User: The target is a putative transposase protein from Deinococcus.

Target sequence: MPDRGGETMSHKRVYRIYRAEGLGVQKKERRKLSVGERQQKPQVSAPNQRWSLDFMADQRASGQRFRVLNVVDDFTRECLVMHVGTSITGHDVVRRLEAVVRFRGAPQAITTDNGPEFAGKALDLWTHDRGITHTFIRPGKPVENAYIESFNGRVWDECLHLHWFQSLDQARLILTAWRQDDNDVRPHTSLGGRTPNEFARLQQAG

Starting binder sequence: GKFDEMEFYRRIKELAKEKAHENGGQTQLPEEDVREIQRILRREFAEFGLNIEVFQIGDDLFVNYDGQLLIIDLREFQ

Predicted structure:
């Protein structure tokens, strides 16, 4: 497809159409099971019980790829990390987690997929040394990753999908603004209409 | 008047880039430069009453402000 003047949107436009159709099919494939206890995973009831980590990927206008590391508290829905980079290693992941732990304390558990950044030695040693349970998401079990999957969907639908990034700096600025809005301004139905930061503050008082 | 996180982020990045440049492209900044970034941010954004802390872990500069975390990858200034 030829590019339109002033703005190169062909890659994102094609990807957007493809993703929207895939999301609809995915939702219809899930059946409700008759026994709730067999499907239930331990639900979180407090901050820092479980953080979920995941990567997103996108491209700049140049075609050069970048990744976004997201870390979410499964209870408060706070985005604890949203880090943009072209090369994010297992050591990079550990450094971001260490920074969060400095101010928030360590989680009881983290959940990731089997990506090389998460399955490598750096994260394994770090979690072991701190007594943090590291659980890998089982393939085909979307309920285990529902909160960060919902978060990633919003990031895509409301931010990445709508922008044609000219540089990493532009991507970081736009994602930083989006993150602040999601944490501080956007009411979440799952939190009784509170923002993640409002909800988190109420948990500290109690 | 109102705190603007995008303005804050841009300022952090500007300061980090200046210090990385002065450090010859090495990503490990001298501790005194990290403390200077913190002092400048605390001074320039003092009216907002933010609890700002700046620190480095590996190749990343972190800025915490009231429990929120911004991250600068210093390798990008090499």
């Amino acid at each position: 497809m030829p590019d339109r003047g002033g703005e190169t949107m062909s890659h994102k436009r094609v990807y957007r159409i493809y993703r929207a159709e895939g999301l609809g099919v995915q939702k219809k494939e899930r059946r409700k099971l008759s026994v709730g206890e067999r499907q239930q995973k331990p639900q979180v009831s407090a901050p820092n019980q479980r953080w979920s980590l995941d990567f997103m990927a996108d491209q700049r206008a140049s075609g050069q790829r970048f990744r976004v590391l997201n870390v979410v508290d499964d209870f408060t829905r706070e985005c604890l990390v949203m880090h943009v980079g072209t090369s994010i290693t297992g050591h990079d992941v550990v450094r971001r987690l260490e920074a969060v732990v400095r101010f928030r304390g360590a989680p009881q558990a983290i959940t990731t997929d089997n990506g090389p950044e998460f399955a490598g030695k750096a994260l394994d040693l770090w979690t072991h040394d701190r007594g943090i349970t590291h659980t890998f998401i089982r393939p085909g079990k979307p309920v285990e990753n529902a909160y960060i999957e919902s978060f990633n969907g919003r990031v895509w639908d409301e931010c990445l999908h709508l922008h044609w990034f000219q540089s990493l700096d532009q991507a970081r600025l736009i994602l930083t603004a989006w993150r602040q809005d999601d944490n501080d301004v956007r009411p979440h139905t799952s939190l009784g209409g509170r923002t993640p930061n409002e909800f988190a503050r109420l948990q500290q008082a109690g | 008047g109102k705190f603007d996180e995008m303005e804050f982020y841009r300022r952090i990045k500007e300061l980090a880039k200046e210090k990385a440049h002065e450090n010859g492209g090495q990503t490990q900044l001298p501790e005194e430069d990290v403390r200077e970034i913190q002092r400048i941010l605390r001074r320039e954004f003092a009216e907002f009453g933010l609890n700002i802390e700046v620190f480095q872990i590996g190749d990343d500069l972190f800025v915490n402000y009231d429990g929120q975390l911004l991250i600068i990858d210093l390798r990008e200034f090499q």

All structures and outcomes here are computed predictions, and none is measured.

What happens with glutamate in place of the binder's Phe55 and glutamine in place of Asp59?

Model: Computed binding goes down sharply. In the starting design, Phe55 on the first strand rests against target Ala99 and Arg102, and loop residue Asp59 forms a salt bridge with target Arg95. This candidate cannot be placed reliably on the target, so its contacts are unknown and neither replacement can be singled out. The starting design remains the reference, the design each candidate is built on and compared with.

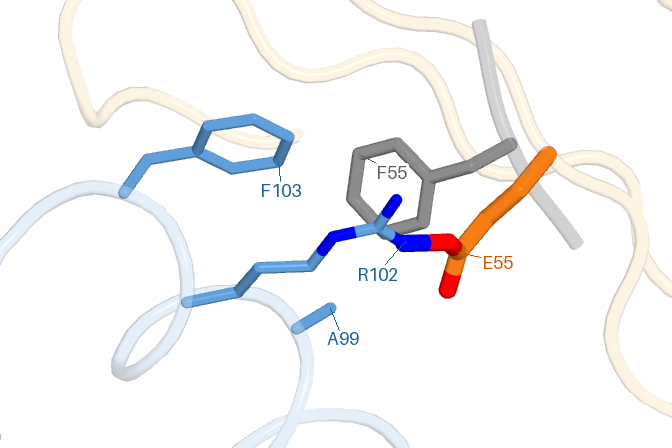
Glutamate (orange) in place of binder Phe55 (gray), with target Ala99, Arg102 and Phe103 (blue). Only one of the repeated predictions is pictured each time, with dashes for its possible hydrogen bonds; the discussion ignores those that don't recur across predictions.

User: What about serine in place of Ile71?

Model: Computed binding goes up a great deal. Ile71, on the binder's third strand, lies against target His83 and Arg96, whereas serine hydrogen-bonds to that arginine. A small hydroxyl group may suit this polar spot better than a branched hydrocarbon. This candidate becomes the reference.

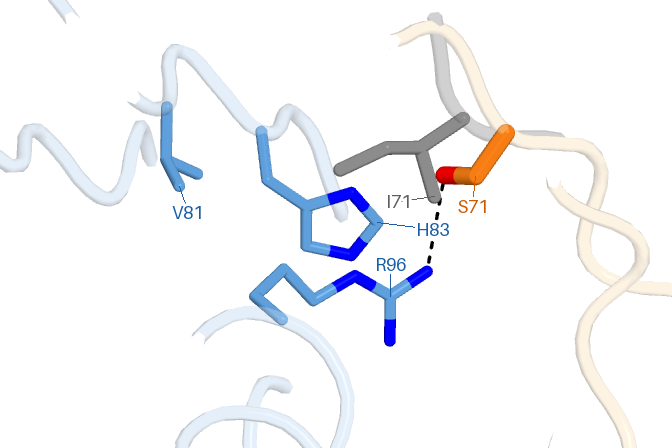
Serine in place of Ile71, with target Val81, His83 and Arg96.

User: And histidine in place of Asp59, with valine in place of Asn64?

Model: Computed binding goes up. In the reference, binder Asp59 only grazes target Arg95, while histidine lies against it and makes a hydrogen bond. On the second strand, valine keeps asparagine's contact with target Phe103. Binder Leu69 now reaches that ring as Glu53 and Phe55 leave it, and binder Arg75 loses its salt bridge to target Asp92. The gain belongs to the pair, and both replacements carry forward.

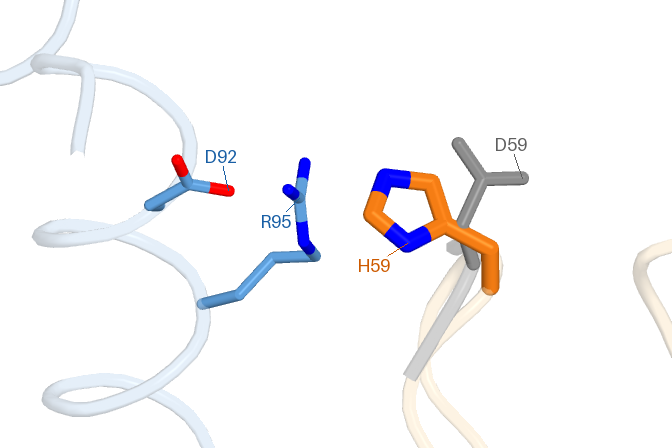
Histidine in place of Asp59, with target Asp92 and Arg95.

User: How does histidine in place of Gln68 fare?

Model: Computed binding holds about level. On the third strand, glutamine hydrogen-bonds to target Asn183. Histidine touches target Gln180 and Asn183 and bonds to Asp184, but binder Leu69 loses contact with target Phe103. These shifts may cancel out, and the reference keeps Gln68.

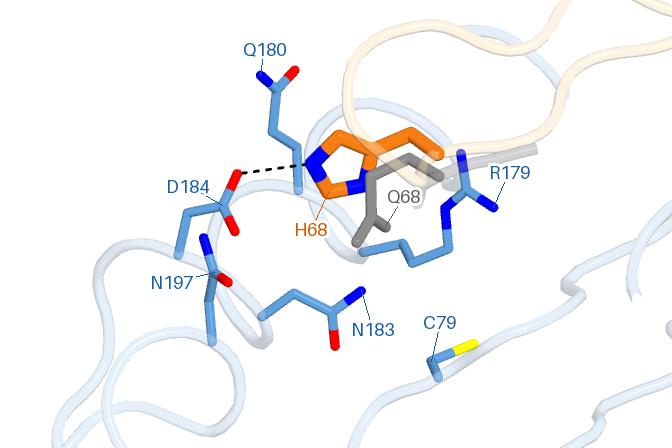
Histidine in place of Gln68, with target residues including Gln180, Asn183 and Asp184.

User: What about arginine in place of Lys13 and asparagine in place of Val64?

Model: There is little change in computed binding, so the reference stands. On the first helix, arginine retains lysine's salt bridge to target Asp169 and fits closer against it, but is still near the positive target Arg172. Asparagine, like valine, touches target Phe103, which regains binder Glu53 and Phe55 and loses Leu69. This hints that binder His59 matters more than Val64, though the arginine could mask a loss.

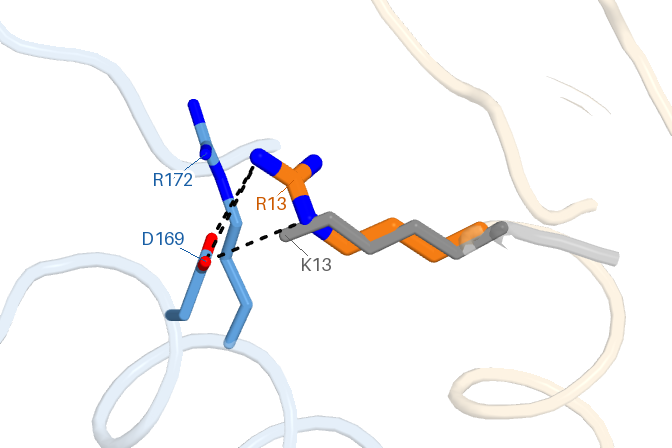
Arginine in place of Lys13, with target Asp169 and Arg172.

User: And lysine in place of Glu5?

Model: Computed binding goes down. Glu5, on the binder's first helix, touches target Thr176 and Gln180, with a salt bridge to Arg179 and a backbone hydrogen bond to Gln180. Lysine keeps only a contact with that glutamine, which binder Gln68 now also touches. Putting a positive charge near the target arginine is a plausible cost. The reference is unchanged.

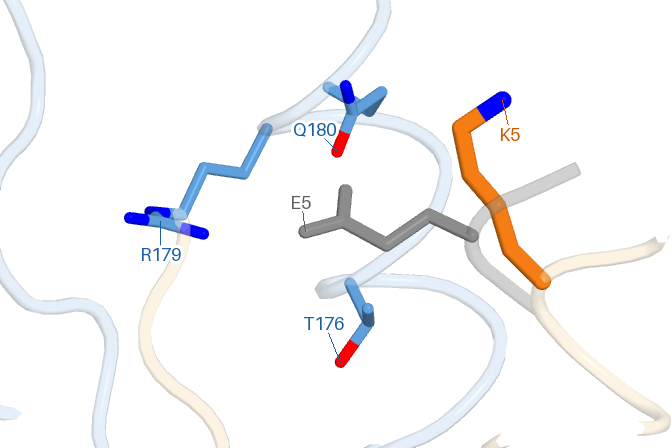
Lysine in place of Glu5, with target Thr176, Arg179 and Gln180.

User: What does tryptophan in place of Glu53 do?

Model: It leaves computed binding about the same. Neither side chain at this first-strand position holds a consistent contact with the target, which probably explains why such different chemistry matters so little. Glu53 stays.

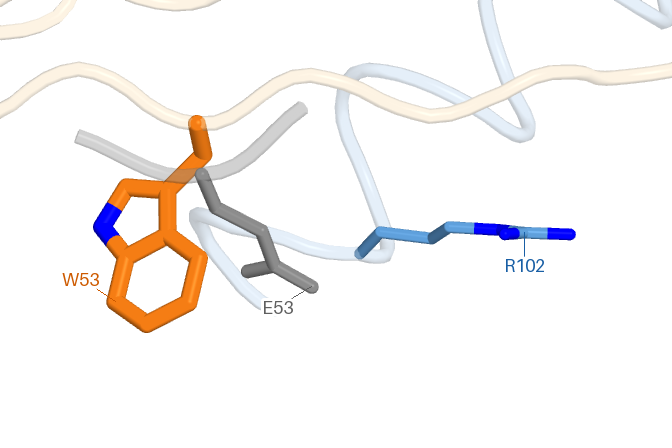
Tryptophan in place of Glu53, with target Arg102.

User: How about glutamine in place of Leu69?

Model: With this replacement, computed binding goes down. On the third strand, leucine nestles against target Ala99 and Phe103. Glutamine keeps the backbone hydrogen bond to target Arg179 but loses both nonpolar contacts, and the return of binder Glu53 and Phe55 to the ring does not compensate. A polar amide seems poorly suited to this hydrophobic patch, and the reference keeps leucine.

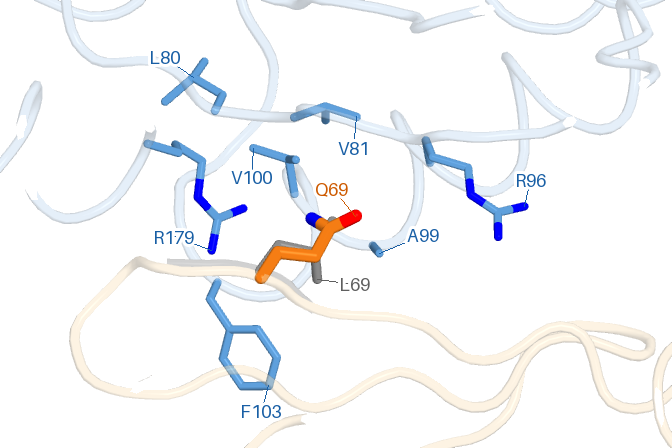
Glutamine in place of Leu69, with target residues including Ala99, Phe103 and Arg179.

User: And valine in place of Glu5?

Model: Computed binding goes up. Valine gives up glutamate's salt bridge and backbone hydrogen bond, but still touches target Thr176 and Gln180 and adds Ala177. Binder Tyr65 now touches and hydrogen-bonds to target Gln180, and binder Gln68 bonds to target Asp184. A compact nonpolar fit, together with these neighboring bonds, apparently outweighs the lost charge pair. This is the new reference.

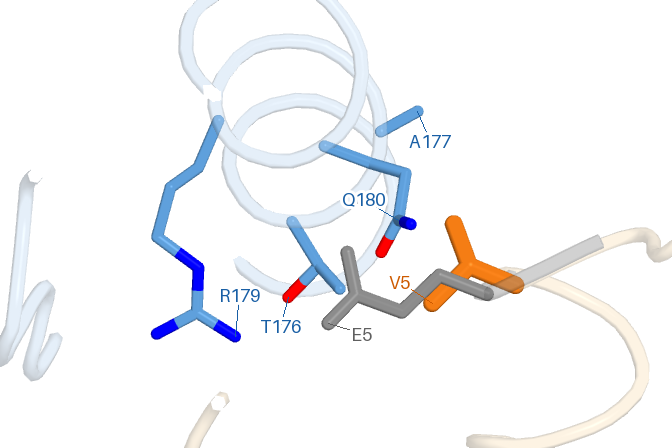
Valine in place of Glu5, with target Thr176, Ala177, Arg179 and Gln180.

User: What about valine in place of Phe62 and tyrosine in place of Leu69?

Model: Computed binding goes down steeply. Phe62, on the binder's second strand, spans target Arg95, Arg96 and Ala99, while valine reaches only the alanine. Binder His59 also loses its hold on target Arg95. Tyrosine keeps leucine's contacts and adds target Val81 and Val100. Uncovering the arginines may be the cost, but the two effects cannot be separated, and neither replacement is kept.

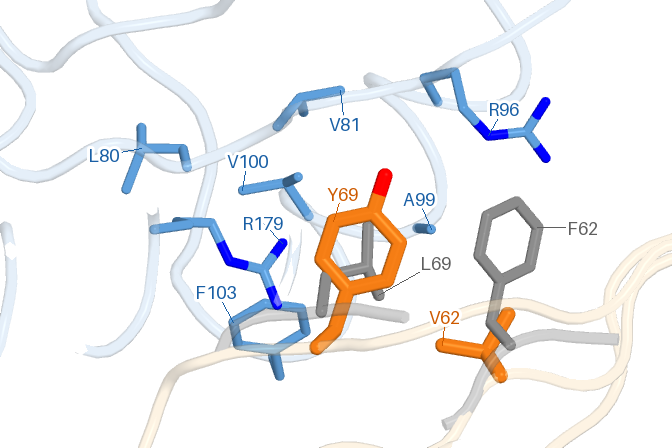
Tyrosine in place of Leu69 and valine in place of Phe62, with target residues including Val81, Arg96, Ala99 and Phe103.

User: And leucine in place of both Phe55 and Phe62?

Model: Computed binding again goes far down. Both leucines touch target Ala99, but the one at 55 trades target Arg102 for Phe103, and the one at 62 loses target Arg95 and Arg96. Binder His59 lets go of target Arg95, binder Leu69 shifts from target Phe103 to Arg96, and binder Ser71 gains a bond to target His83. A flat ring at 62 may cover the long arginine side chains as a branched group cannot, though that replacement is not isolated. The reference stands.

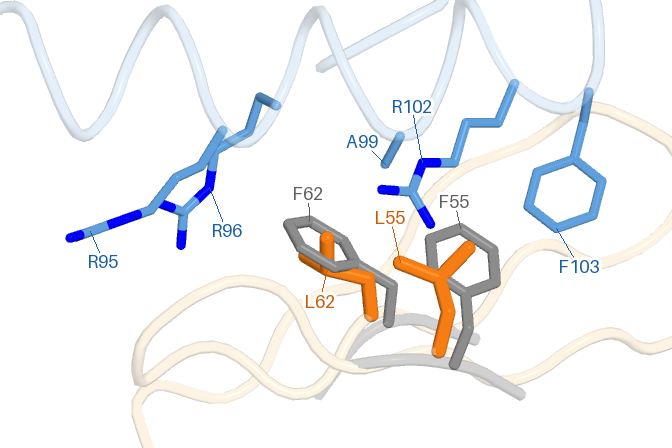
Leucine in place of Phe62 and Phe55, with target Arg95, Arg96, Ala99, Arg102 and Phe103.

User: What happens with glutamine in place of Asp60 and tryptophan in place of Leu69?

Model: Computed binding goes down by a wide margin. Asp60, on the binder's second strand, forms salt bridges with target Arg95 and Arg96, despite the nearby negative Asp92. Neutral glutamine touches and hydrogen-bonds only to target Arg96. Tryptophan leaves target Ala99, keeps Phe103 and reaches Leu80, Val81 and Val100, while binder Ile57 and His59 lose target Arg95. Lost charge pairing, excess bulk or both could be responsible. Neither replacement carries forward.

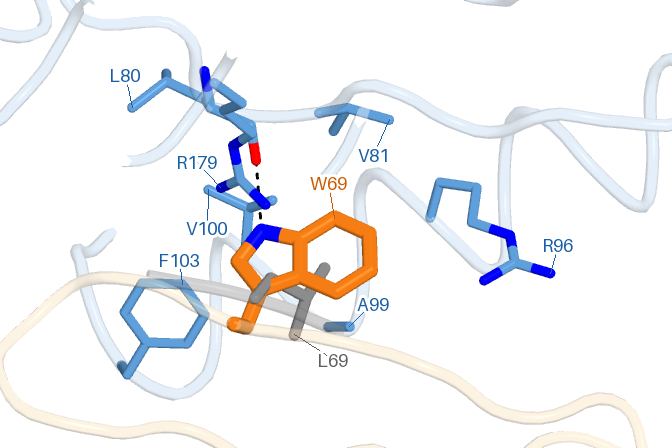
Tryptophan in place of Leu69, with target residues including Leu80, Val81, Val100 and Phe103.

User: What about arginine in place of Lys13 on its own?

Model: Computed binding hardly moves. Arginine adds close contact with target Asp169, but has the same salt bridge to it and the same like charge beside target Arg172. The two positive side chains seem interchangeable, and lysine stays.

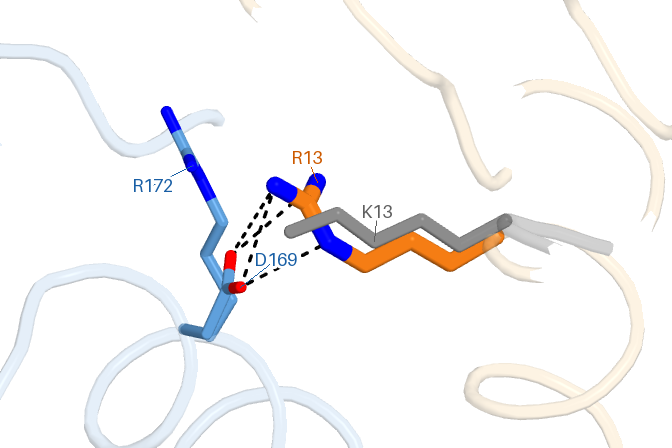
Arginine in place of Lys13, with target Asp169 and Arg172.

User: And glutamate in place of Leu69?

Model: Computed binding goes down. Glutamate still touches target Phe103 and adds a salt bridge to its backbone bond with target Arg179, but loses target Ala99. The charge pair probably fails to repay the cost of putting a carboxylate on a nonpolar patch. Leucine remains in the reference.

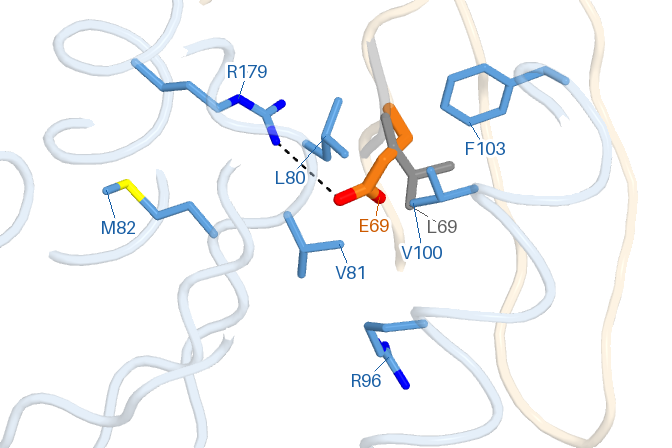
Glutamate in place of Leu69, with target residues including Val100, Phe103 and Arg179.

User: How does phenylalanine in place of Ser71 fare?

Model: Computed binding is essentially unchanged. The ring exchanges serine's hydrogen bond for contact with target Val81, His83 and Arg96, and binder Arg75 regains its salt bridge to target Asp92. So this position need not be small or polar, and isoleucine's drawback may be its branching next to the backbone. Serine is retained.

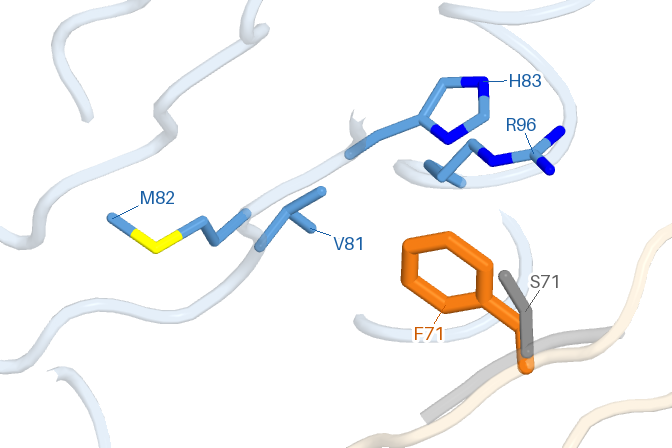
Phenylalanine in place of Ser71, with target Val81, Met82, His83 and Arg96.

User: What about glutamine in place of Phe55?

Model: Computed binding stays about level. The ring's contacts with target Ala99 and Arg102 give way to a hydrogen bond with that arginine. Binder Ile57 now touches it too, and binder Arg75 pairs with target Asp92, perhaps making up the difference. The reference keeps Phe55.

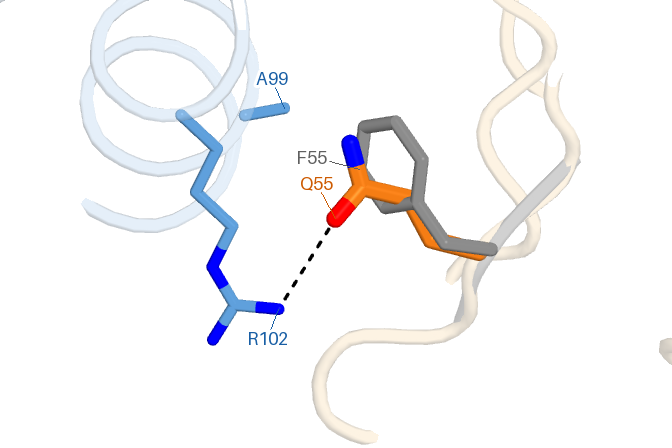
Glutamine in place of Phe55, with target Ala99 and Arg102.

User: And methionine in place of Phe55?

Model: No real shift in computed binding follows. Flexible, nonpolar methionine covers target Ala99 and Arg102 as the ring does, and binder Ile57 and Arg75 gain the same contacts as with glutamine. An aromatic ring appears optional here, but the reference stands.

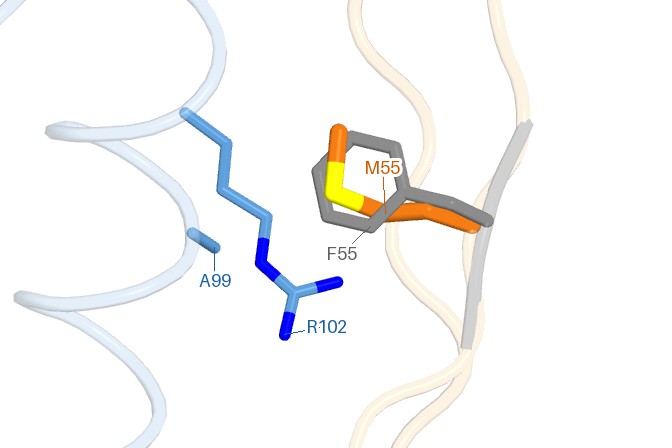
Methionine in place of Phe55, with target Ala99 and Arg102.

User: Which design comes out best overall?

Model: The current reference, carrying Val5, His59, Val64 and Ser71, with computed binding far above that of the start.

Its sequence is: GKFDVMEFYRRIKELAKEKAHENGGQTQLPEEDVREIQRILRREFAEFGLNIEVFQIGHDLFVVYDGQLLSIDLREFQ

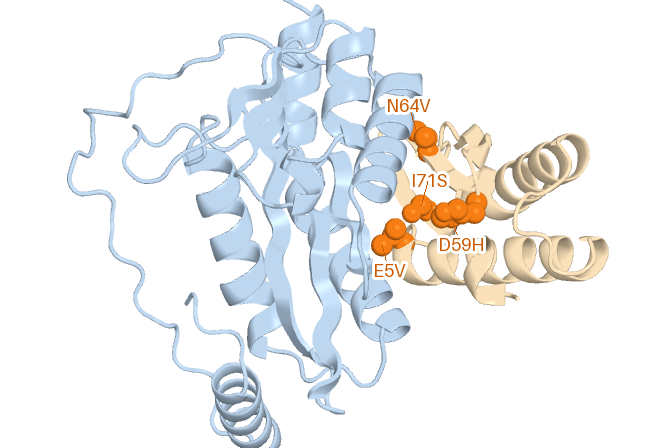
The final complex, with the target pale blue, the binder pale orange and side chains that differ from the start as orange spheres.

User: What does this target want from a binder?

Model: The predictions favor covering two helical patches. At the first, around target Arg95, Arg96, Ala99 and Phe103, they favor a medium-sized hydrophobic side chain at binder position 69. They also point to an aromatic ring at 62, a negative charge at 60 and histidine at 59, though that evidence comes from paired replacements. Serine or phenylalanine suits binder position 71.

At the second patch, the binder's Met6, Tyr9 and Arg10 gather around target Leu173, though none is varied here. Beside them, binder position 5 does best with compact, nonpolar valine against target Thr176, Ala177 and Gln180.

Elsewhere in the binder, the predictions tolerate arginine at 13, tryptophan at 53, glutamine or methionine at 55, and histidine at 68. They argue against lysine at 5, isoleucine at 71, and glutamine or glutamate at 69. Shrinking Phe62, neutralizing Asp60, and putting a large aromatic at 69, glutamate at 55 or glutamine at 59 also call for caution, since each belongs to a pair with a large loss in computed binding.